The target is the N-acetyltransferase YtmI, from Lactobacillaceae.

Target sequence: MQFKKLTDFTDTAQLTKLLHNAYAADINLGIHFAAASITKKKVQEHIASTPTFVLQKEDDTIVATTSVRLPWSDNPGPFPLPHLGWVATNPDCQHQGLAKQIITQVITNFVKDELHAPAVSLGTAVEHPWLQDFYHSLGFQTIDIVRKFKDHQTAYLINIFDERRTRQIDDIYLKEILSQTISNGR

Starting minibinder: MRILDWFRDYFRKRPLTGPNRREFRRILREFRRDLANGNPPEAIDLFFLMMSRFKRRVNDDDI

In silico complex, binder last:
Amino acid sequence: MQFKKLTDFTDTAQLTKLLHNAYAADINLGIHFAAASITKKKVQEHIASTPTFVLQKEDDTIVATTSVRLPWSDNPGPFPLPHLGWVATNPDCQHQGLAKQIITQVITNFVKDELHAPAVSLGTAVEHPWLQDFYHSLGFQTIDIVRKFKDHQTAYLINIFDERRTRQIDDIYLKEILSQTISNGR
Amino acid sequence: MRILDWFRDYFRKRPLTGPNRREFRRILREFRRDLANGNPPEAIDLFFLMMSRFKRRVNDDDI
């Protein structure tokens, strides 16, 4: 498996299919994520504006992806921090730890080594039966639950690498959340 | 520092104009000054914060 950042010149057909296949299962939960029906054109626009990473086999098959939404991007996260989005694995490769692998590599090789950020956030659907537990196992903590869409609630999660730096960020929303004692797995 | 390369590449493809370009350049100058003053982690965190505030103002103005 090779970890790779996509470029503006990447053919997005395979990535578009991966997103459709990975997010189609959430329809069974009654949730229609935009990624389940996103067009190839919209995927290309996303890659041009948002750092996007993949795991590829030697035959160039994409088996996992995630993107890092930045505070200055067109679709930033809720905090002045890097925010993971479009986390997807090939359904035919389930239970091989691919989501863990790509998230760990993006955190290490990009969020820490290139951005030097003190934390990374993400959002996931509360209604999904195991995604929060999965992200907790990777060092994320659930820090808020909001309703951004009519068909589900969003849990915001954060993985903090430098607690002092993160607590000193002068963002009202983040400060309010962190000033409350974060319930971890106690 | 590679973080500056990322910022330049992003806005090169999406050029800012007028007051927004001036505000972006001011934020970038302050970031470079803060790095030169020897506290890179705090400079990075402030830069992310200032860029987040800047982008929120730009998006609000486009409504």

All the structures and effects on binding that follow come from computer prediction rather than measurement.

We begin with Phe11→Ala + Met51→Phe + Arg56→Tyr. Carrying these, the binder is predicted to attach far less firmly than the starting design, our baseline. Originally, Phe11 has no stable contact, Met51 leans on target Trp72, and Arg56 bonds to target Asp171 and the backbone of Pro78. The variant cannot be placed reliably, and we cannot single out one mutation.

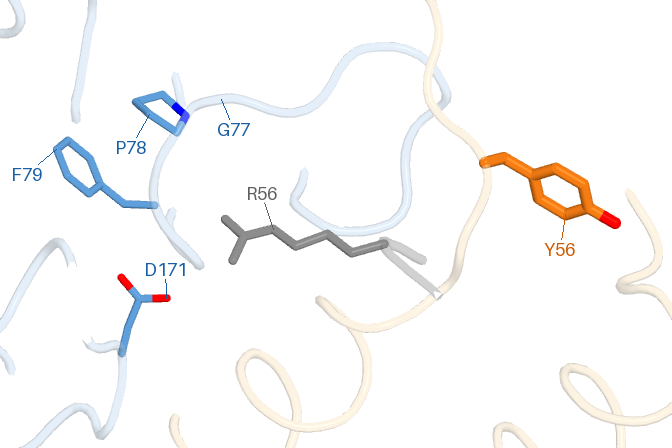
Arg56→Tyr, laid onto the earlier pose near target Pro78 and Asp171, with the old side chain gray, the new one orange and target residues blue. Here and below, any dashes link polar atoms that lie close in one sampled model; the description keeps to bonds found in a majority of the models.

When Phe48→Met is applied alone, contact with the target should weaken sharply. Phe48, on the binder's third helix, nestles among target Pro71, Trp72, Pro80, Leu81, Pro82 and Leu115. With methionine, no dependable binding arrangement emerges. Both residues are hydrophobic, so this site probably needs the shape of a flat, rigid ring.

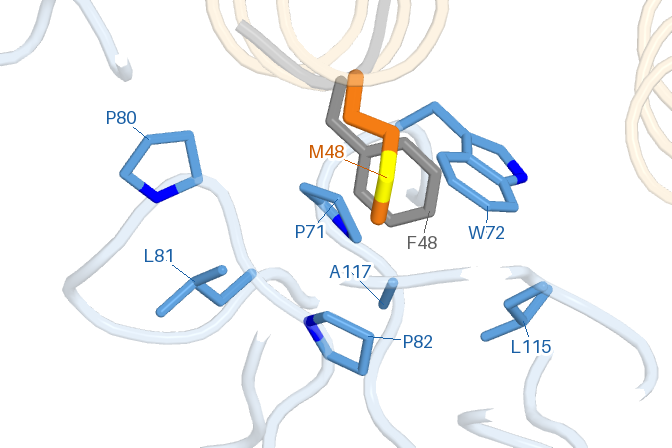
Phe48→Met with target Pro71, Trp72, Pro80, Leu81, Pro82 and Leu115.

Next comes Asp45→Lys + Phe48→Tyr + Met51→His, which falls far below the baseline in predicted binding. Lysine reverses the charge that paired with target Arg165, tyrosine brings a hydroxyl to a nonpolar site, and histidine replaces a hydrophobic neighbor of target Trp72. Any of these could explain why the complex is now uncertain.

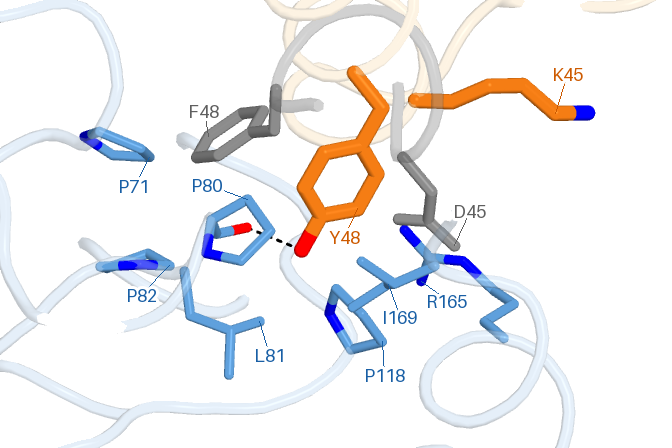
Phe48→Tyr and Asp45→Lys near target Pro80, Pro82, Pro118 and Arg165.

With Met1→Phe, the binder is expected to hold about as firmly as before. Either side chain rests against target His116. The salt bridge from binder Arg56 to target Asp171 disappears without evident cost, suggesting it is dispensable. We keep the baseline.

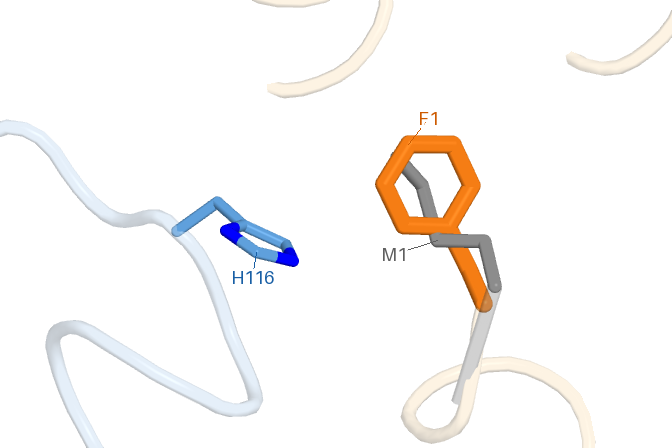
Met1→Phe beside target His116.

When we apply Lys55→Asp, the interaction should weaken. Lysine lies against target Trp72 and pairs with Asp74, whereas aspartate keeps neither contact. The binder shifts, its Asp9 approaches the like-charged target Asp8, and its Arg53 and Arg56 lose their salt bridges. A short, negative side chain seems ill suited to this acidic stretch of loop.

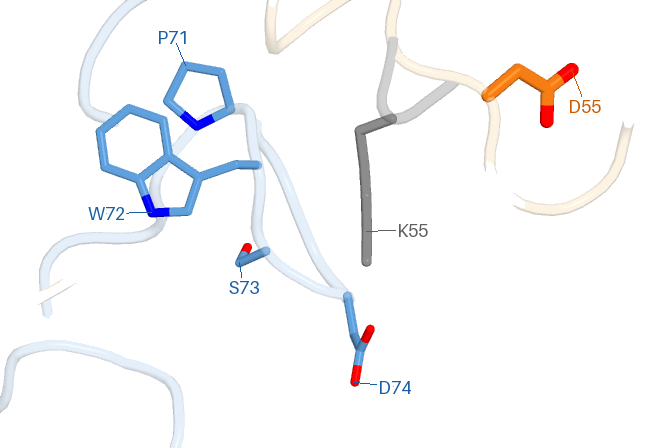
Lys55→Asp beside target Pro71, Trp72, Ser73 and Asp74.

Arg2→Asp + Lys55→Asp + Arg56→Glu underperforms the baseline by a wide predicted margin. The original positive side chains sit by target Glu114, Asp74 and Asp171, respectively. Repulsion is a plausible cause, though there is no trustworthy structure to check it against.

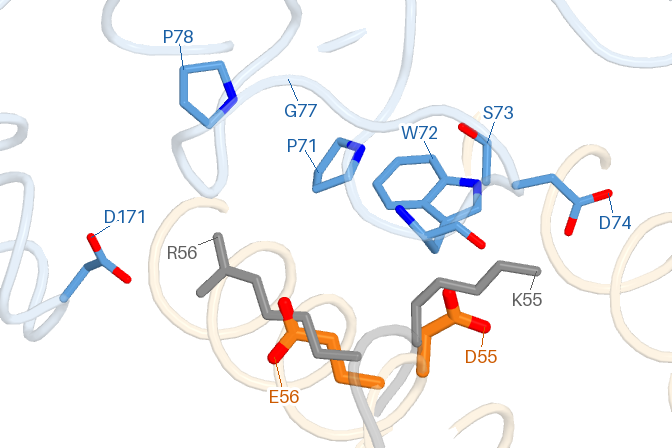
Lys55→Asp and Arg56→Glu near target Trp72, Asp74, Pro78 and Asp171.

Carrying Phe7→Trp + Ile44→Thr + Phe48→Tyr, the binder is predicted to grip much more weakly. These mutations enlarge the first helix's contact with target Trp72, make the contact with His116 more polar, and again alter the ring at 48. The placement becomes unreliable, and their effects cannot be separated.

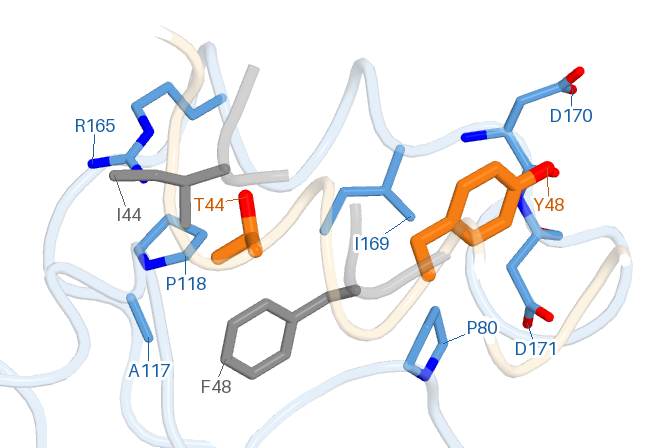
Phe48→Tyr and Ile44→Thr, laid onto the earlier pose near target Pro80, Ala117, Pro118 and Arg165.

When Ser52→Gln is introduced, binding should loosen. Both residues touch target Pro80, but binder Arg53 and Arg56 now lose their salt bridges to target Asp170 and Asp171. Perhaps the longer side chain keeps the helix from settling close.

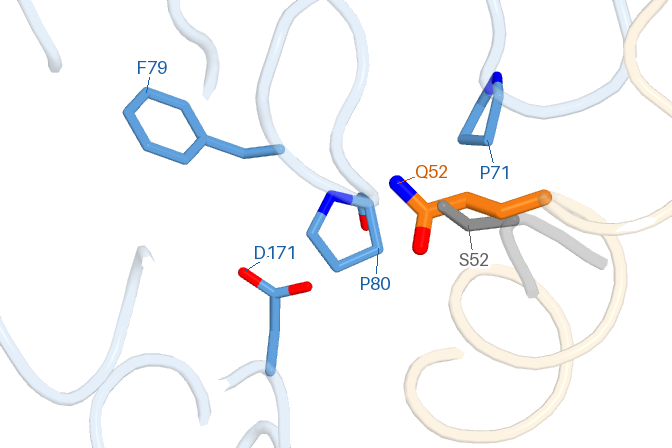
Ser52→Gln among target Pro71, Phe79, Pro80 and Asp171.

Now Tyr10→His + Ser52→Ala + Lys55→Gln, which is predicted to perform like the baseline. Histidine gives up tyrosine's contacts with target Ser49 and Asp74, stays against Trp72, and gains Ser73 and a hydrogen bond to the Trp72 backbone. Alanine preserves the contact with target Pro80. Glutamine retains target Trp72 and trades the Asp74 salt bridge for a hydrogen bond to the Ser73 backbone. These exchanges appear to balance, and the baseline stays.

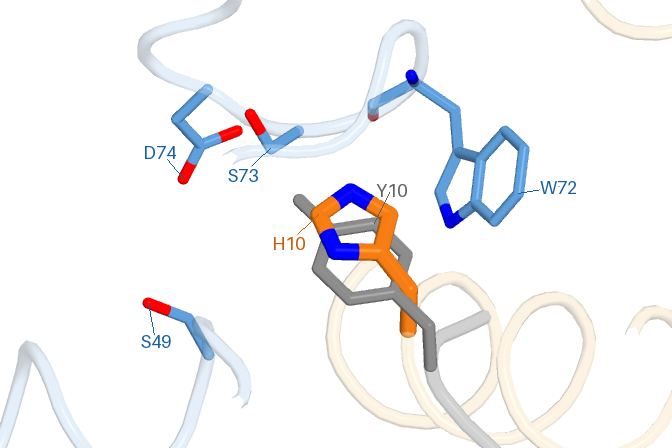
Tyr10→His beside target Ser49, Trp72, Ser73 and Asp74.

With Phe11→Tyr, the binder should attach with roughly equal firmness. Phenylalanine has no lasting contact here, and tyrosine merely grazes target Trp72, apparently too little to matter. We are still working from the starting design.

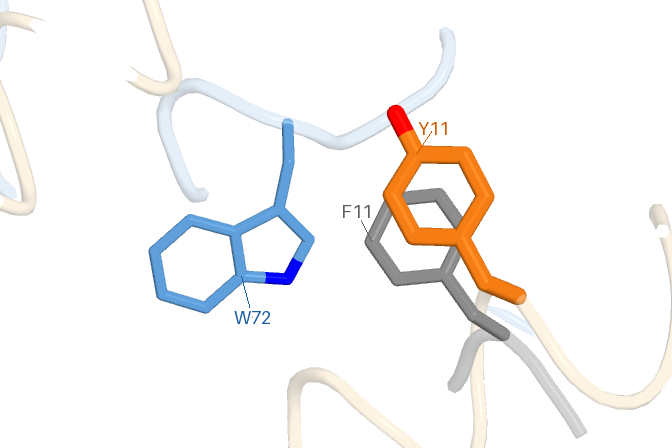
Phe11→Tyr near target Trp72.

When Tyr10→His is applied by itself, contact with the target should strengthen. Histidine again lets go of target Ser49 and Asp74, and both leans against Trp72 and hydrogen-bonds to it. Nearby, binder Ile3 moves from target Leu115 to His116, and binder Trp6 from target Lys5 and Pro51 to Leu70 and Trp72. The smaller polar ring may fit this loop better. This becomes the baseline.

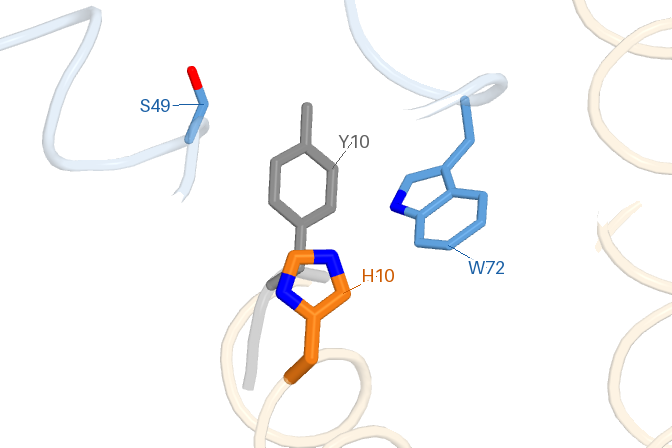
Tyr10→His near target Ser49 and Trp72, with the old binder laid onto the new pose.

On that background, Asp45→Leu + Phe48→Trp + Arg56→Ile falls far short in predicted binding. It removes the charges paired with target Arg165 and Asp171 and puts a larger ring at the proline-rich site. No convincing complex forms. Crowding and lost charge pairs are both possible reasons.

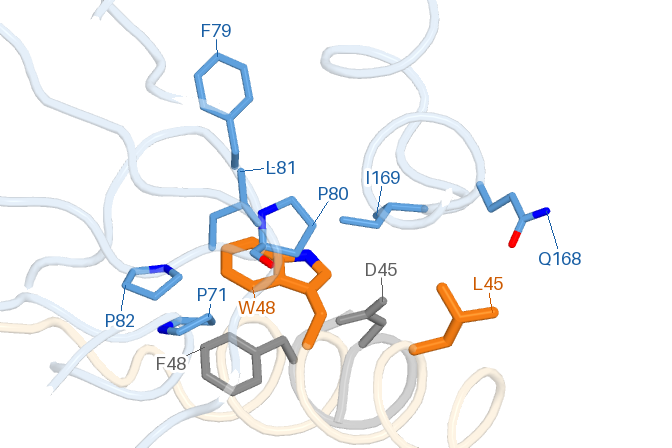
Phe48→Trp and Asp45→Leu, laid onto the earlier pose near target Pro71, Pro80, Leu81, Pro82 and Ile169.

Carrying Phe7→Val + Ser52→Ala + Lys55→Gln, the binder is predicted to attach more firmly. Valine still reaches target Trp72, alanine still meets Pro80, and glutamine lies along Trp72 and Ser73 without the Asp74 salt bridge. Binder Ile3 returns to target Leu115, and binder Trp6 to target Lys5 and Pro51. This differs from the earlier His10, Ala52 and Gln55 variant only by Val7, suggesting that less bulk there helps in this combination. All three mutations join His10 in the baseline.

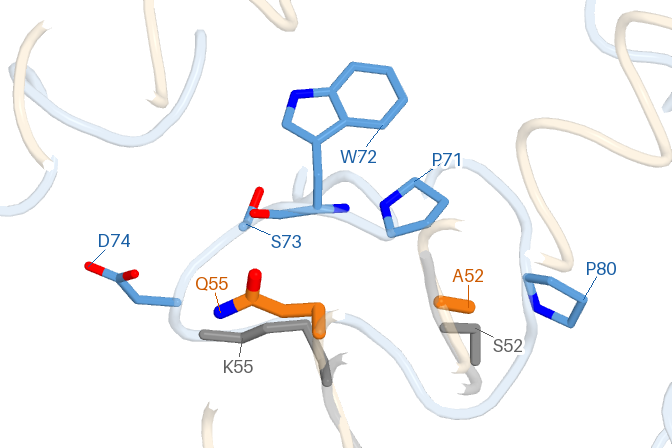
Lys55→Gln and Ser52→Ala beside target Trp72, Ser73, Asp74 and Pro80.

When Pro40→Leu is applied, binding should weaken greatly. Neither residue makes a stable target contact, yet the binder shifts. Its Arg2, Ile3 and Trp6 lose contacts with target Glu114, Leu115 and Lys5, while its Glu23 and Arg26 approach target Asp170. The effect seems indirect, perhaps because proline helps set the geometry of the third helix.

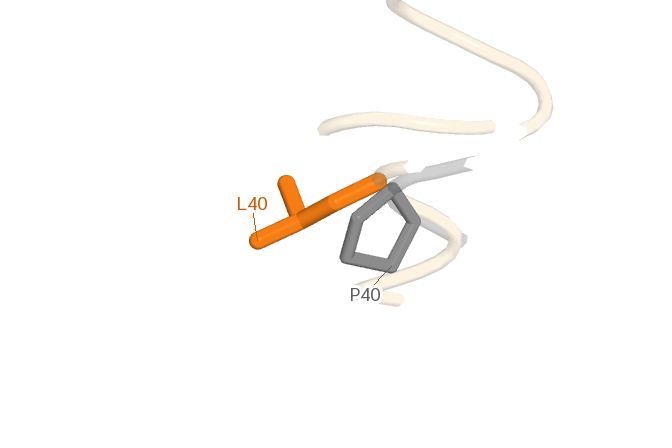
Pro40→Leu, with no target residue close enough to draw.

Asp62→Asn matches the baseline in predicted binding. Neither side chain engages the target from this end of the binder. Binder Phe48 exchanges target Pro80 for Ala117, to no evident effect, and we leave the mutation behind.

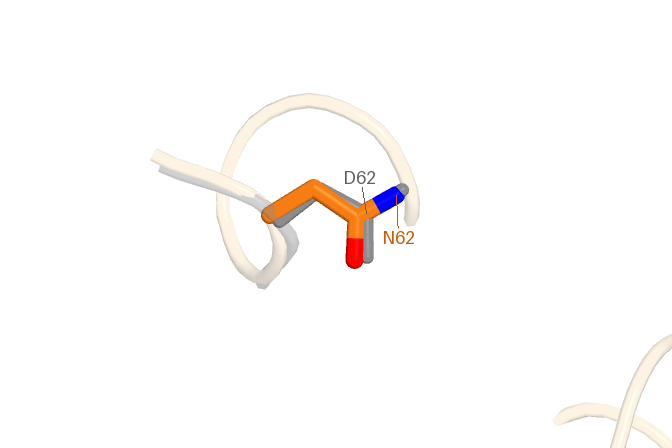
Asp62→Asn, with no target residue near enough to show.

With Arg2→Lys, the binder is expected to hold about equally well. Lysine stays against target Glu114 but loses arginine's salt bridge, so that bond seems to add little. The baseline keeps arginine.

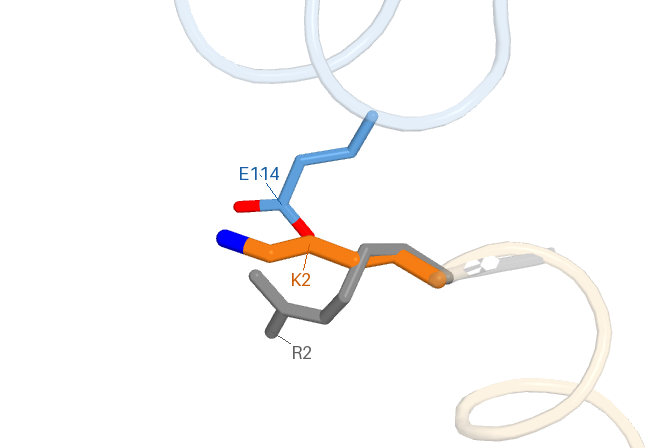
Arg2→Lys beside target Glu114.

When Arg12→Ala is applied, the strength of the interaction should stay essentially unchanged. Neither residue has a regular partner on the target, and binder Phe48 again swaps target Pro80 for Ala117. This mutation is not kept either.

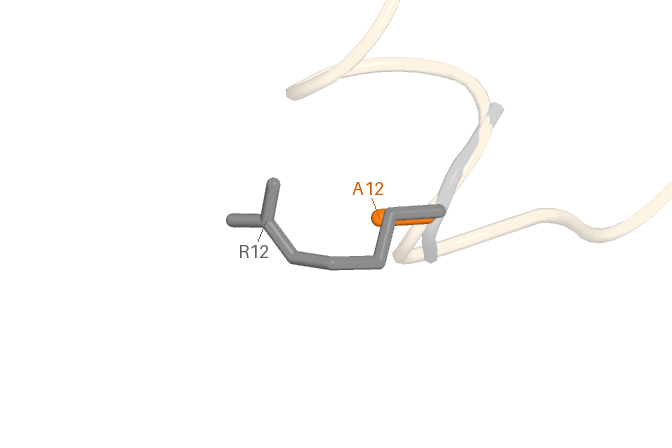
Arg12→Ala, with no target residue within drawing range.

The best design overall therefore carries Phe7→Val + Tyr10→His + Ser52→Ala + Lys55→Gln. It is predicted to bind far better than the starting design, and its interface is modelled with confidence.

Final sequence: MRILDWVRDHFRKRPLTGPNRREFRRILREFRRDLANGNPPEAIDLFFLMMARFQRRVNDDDI

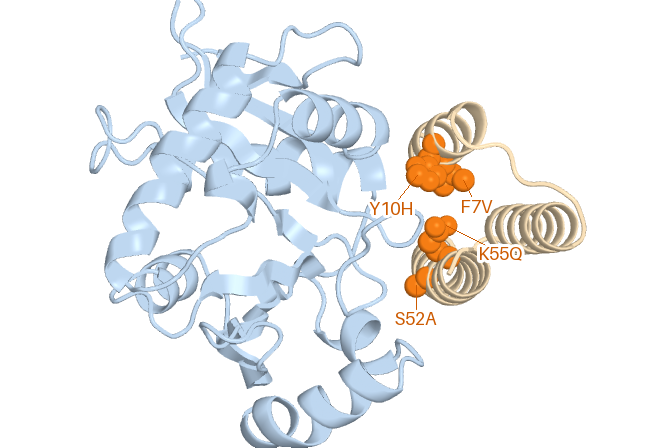
The final complex, with the target pale blue, the binder pale orange and the side chains that differ from the start as orange spheres.

So what does this target want? The predictions favor phenylalanine at binder position 48, set among target Pro71, Trp72, Pro80 and Pro82. Around target Trp72, they favor a small hydrophobic residue at 7, a hydrogen-bonding histidine at 10 and a neutral glutamine at 55, with Met51 alongside. Facing target Pro80, position 52 does best small.

The modelled interface also rests on binder Trp6 against target Lys5, Pro51, Phe110 and Glu114, and on binder Ile3, Ile44 and Leu49 against target Leu115, His116 and Pro80. Binder Lys13, Arg14 and Asp45 pair with target Asp8, Asp74 and Arg165. None of these positions is tested alone, so their individual worth is unknown.

Finally, the predictions argue against replacing Phe48, lengthening the side chain at 52 to glutamine, placing negative charge at 55, or giving up Pro40, which appears to matter even without touching the target.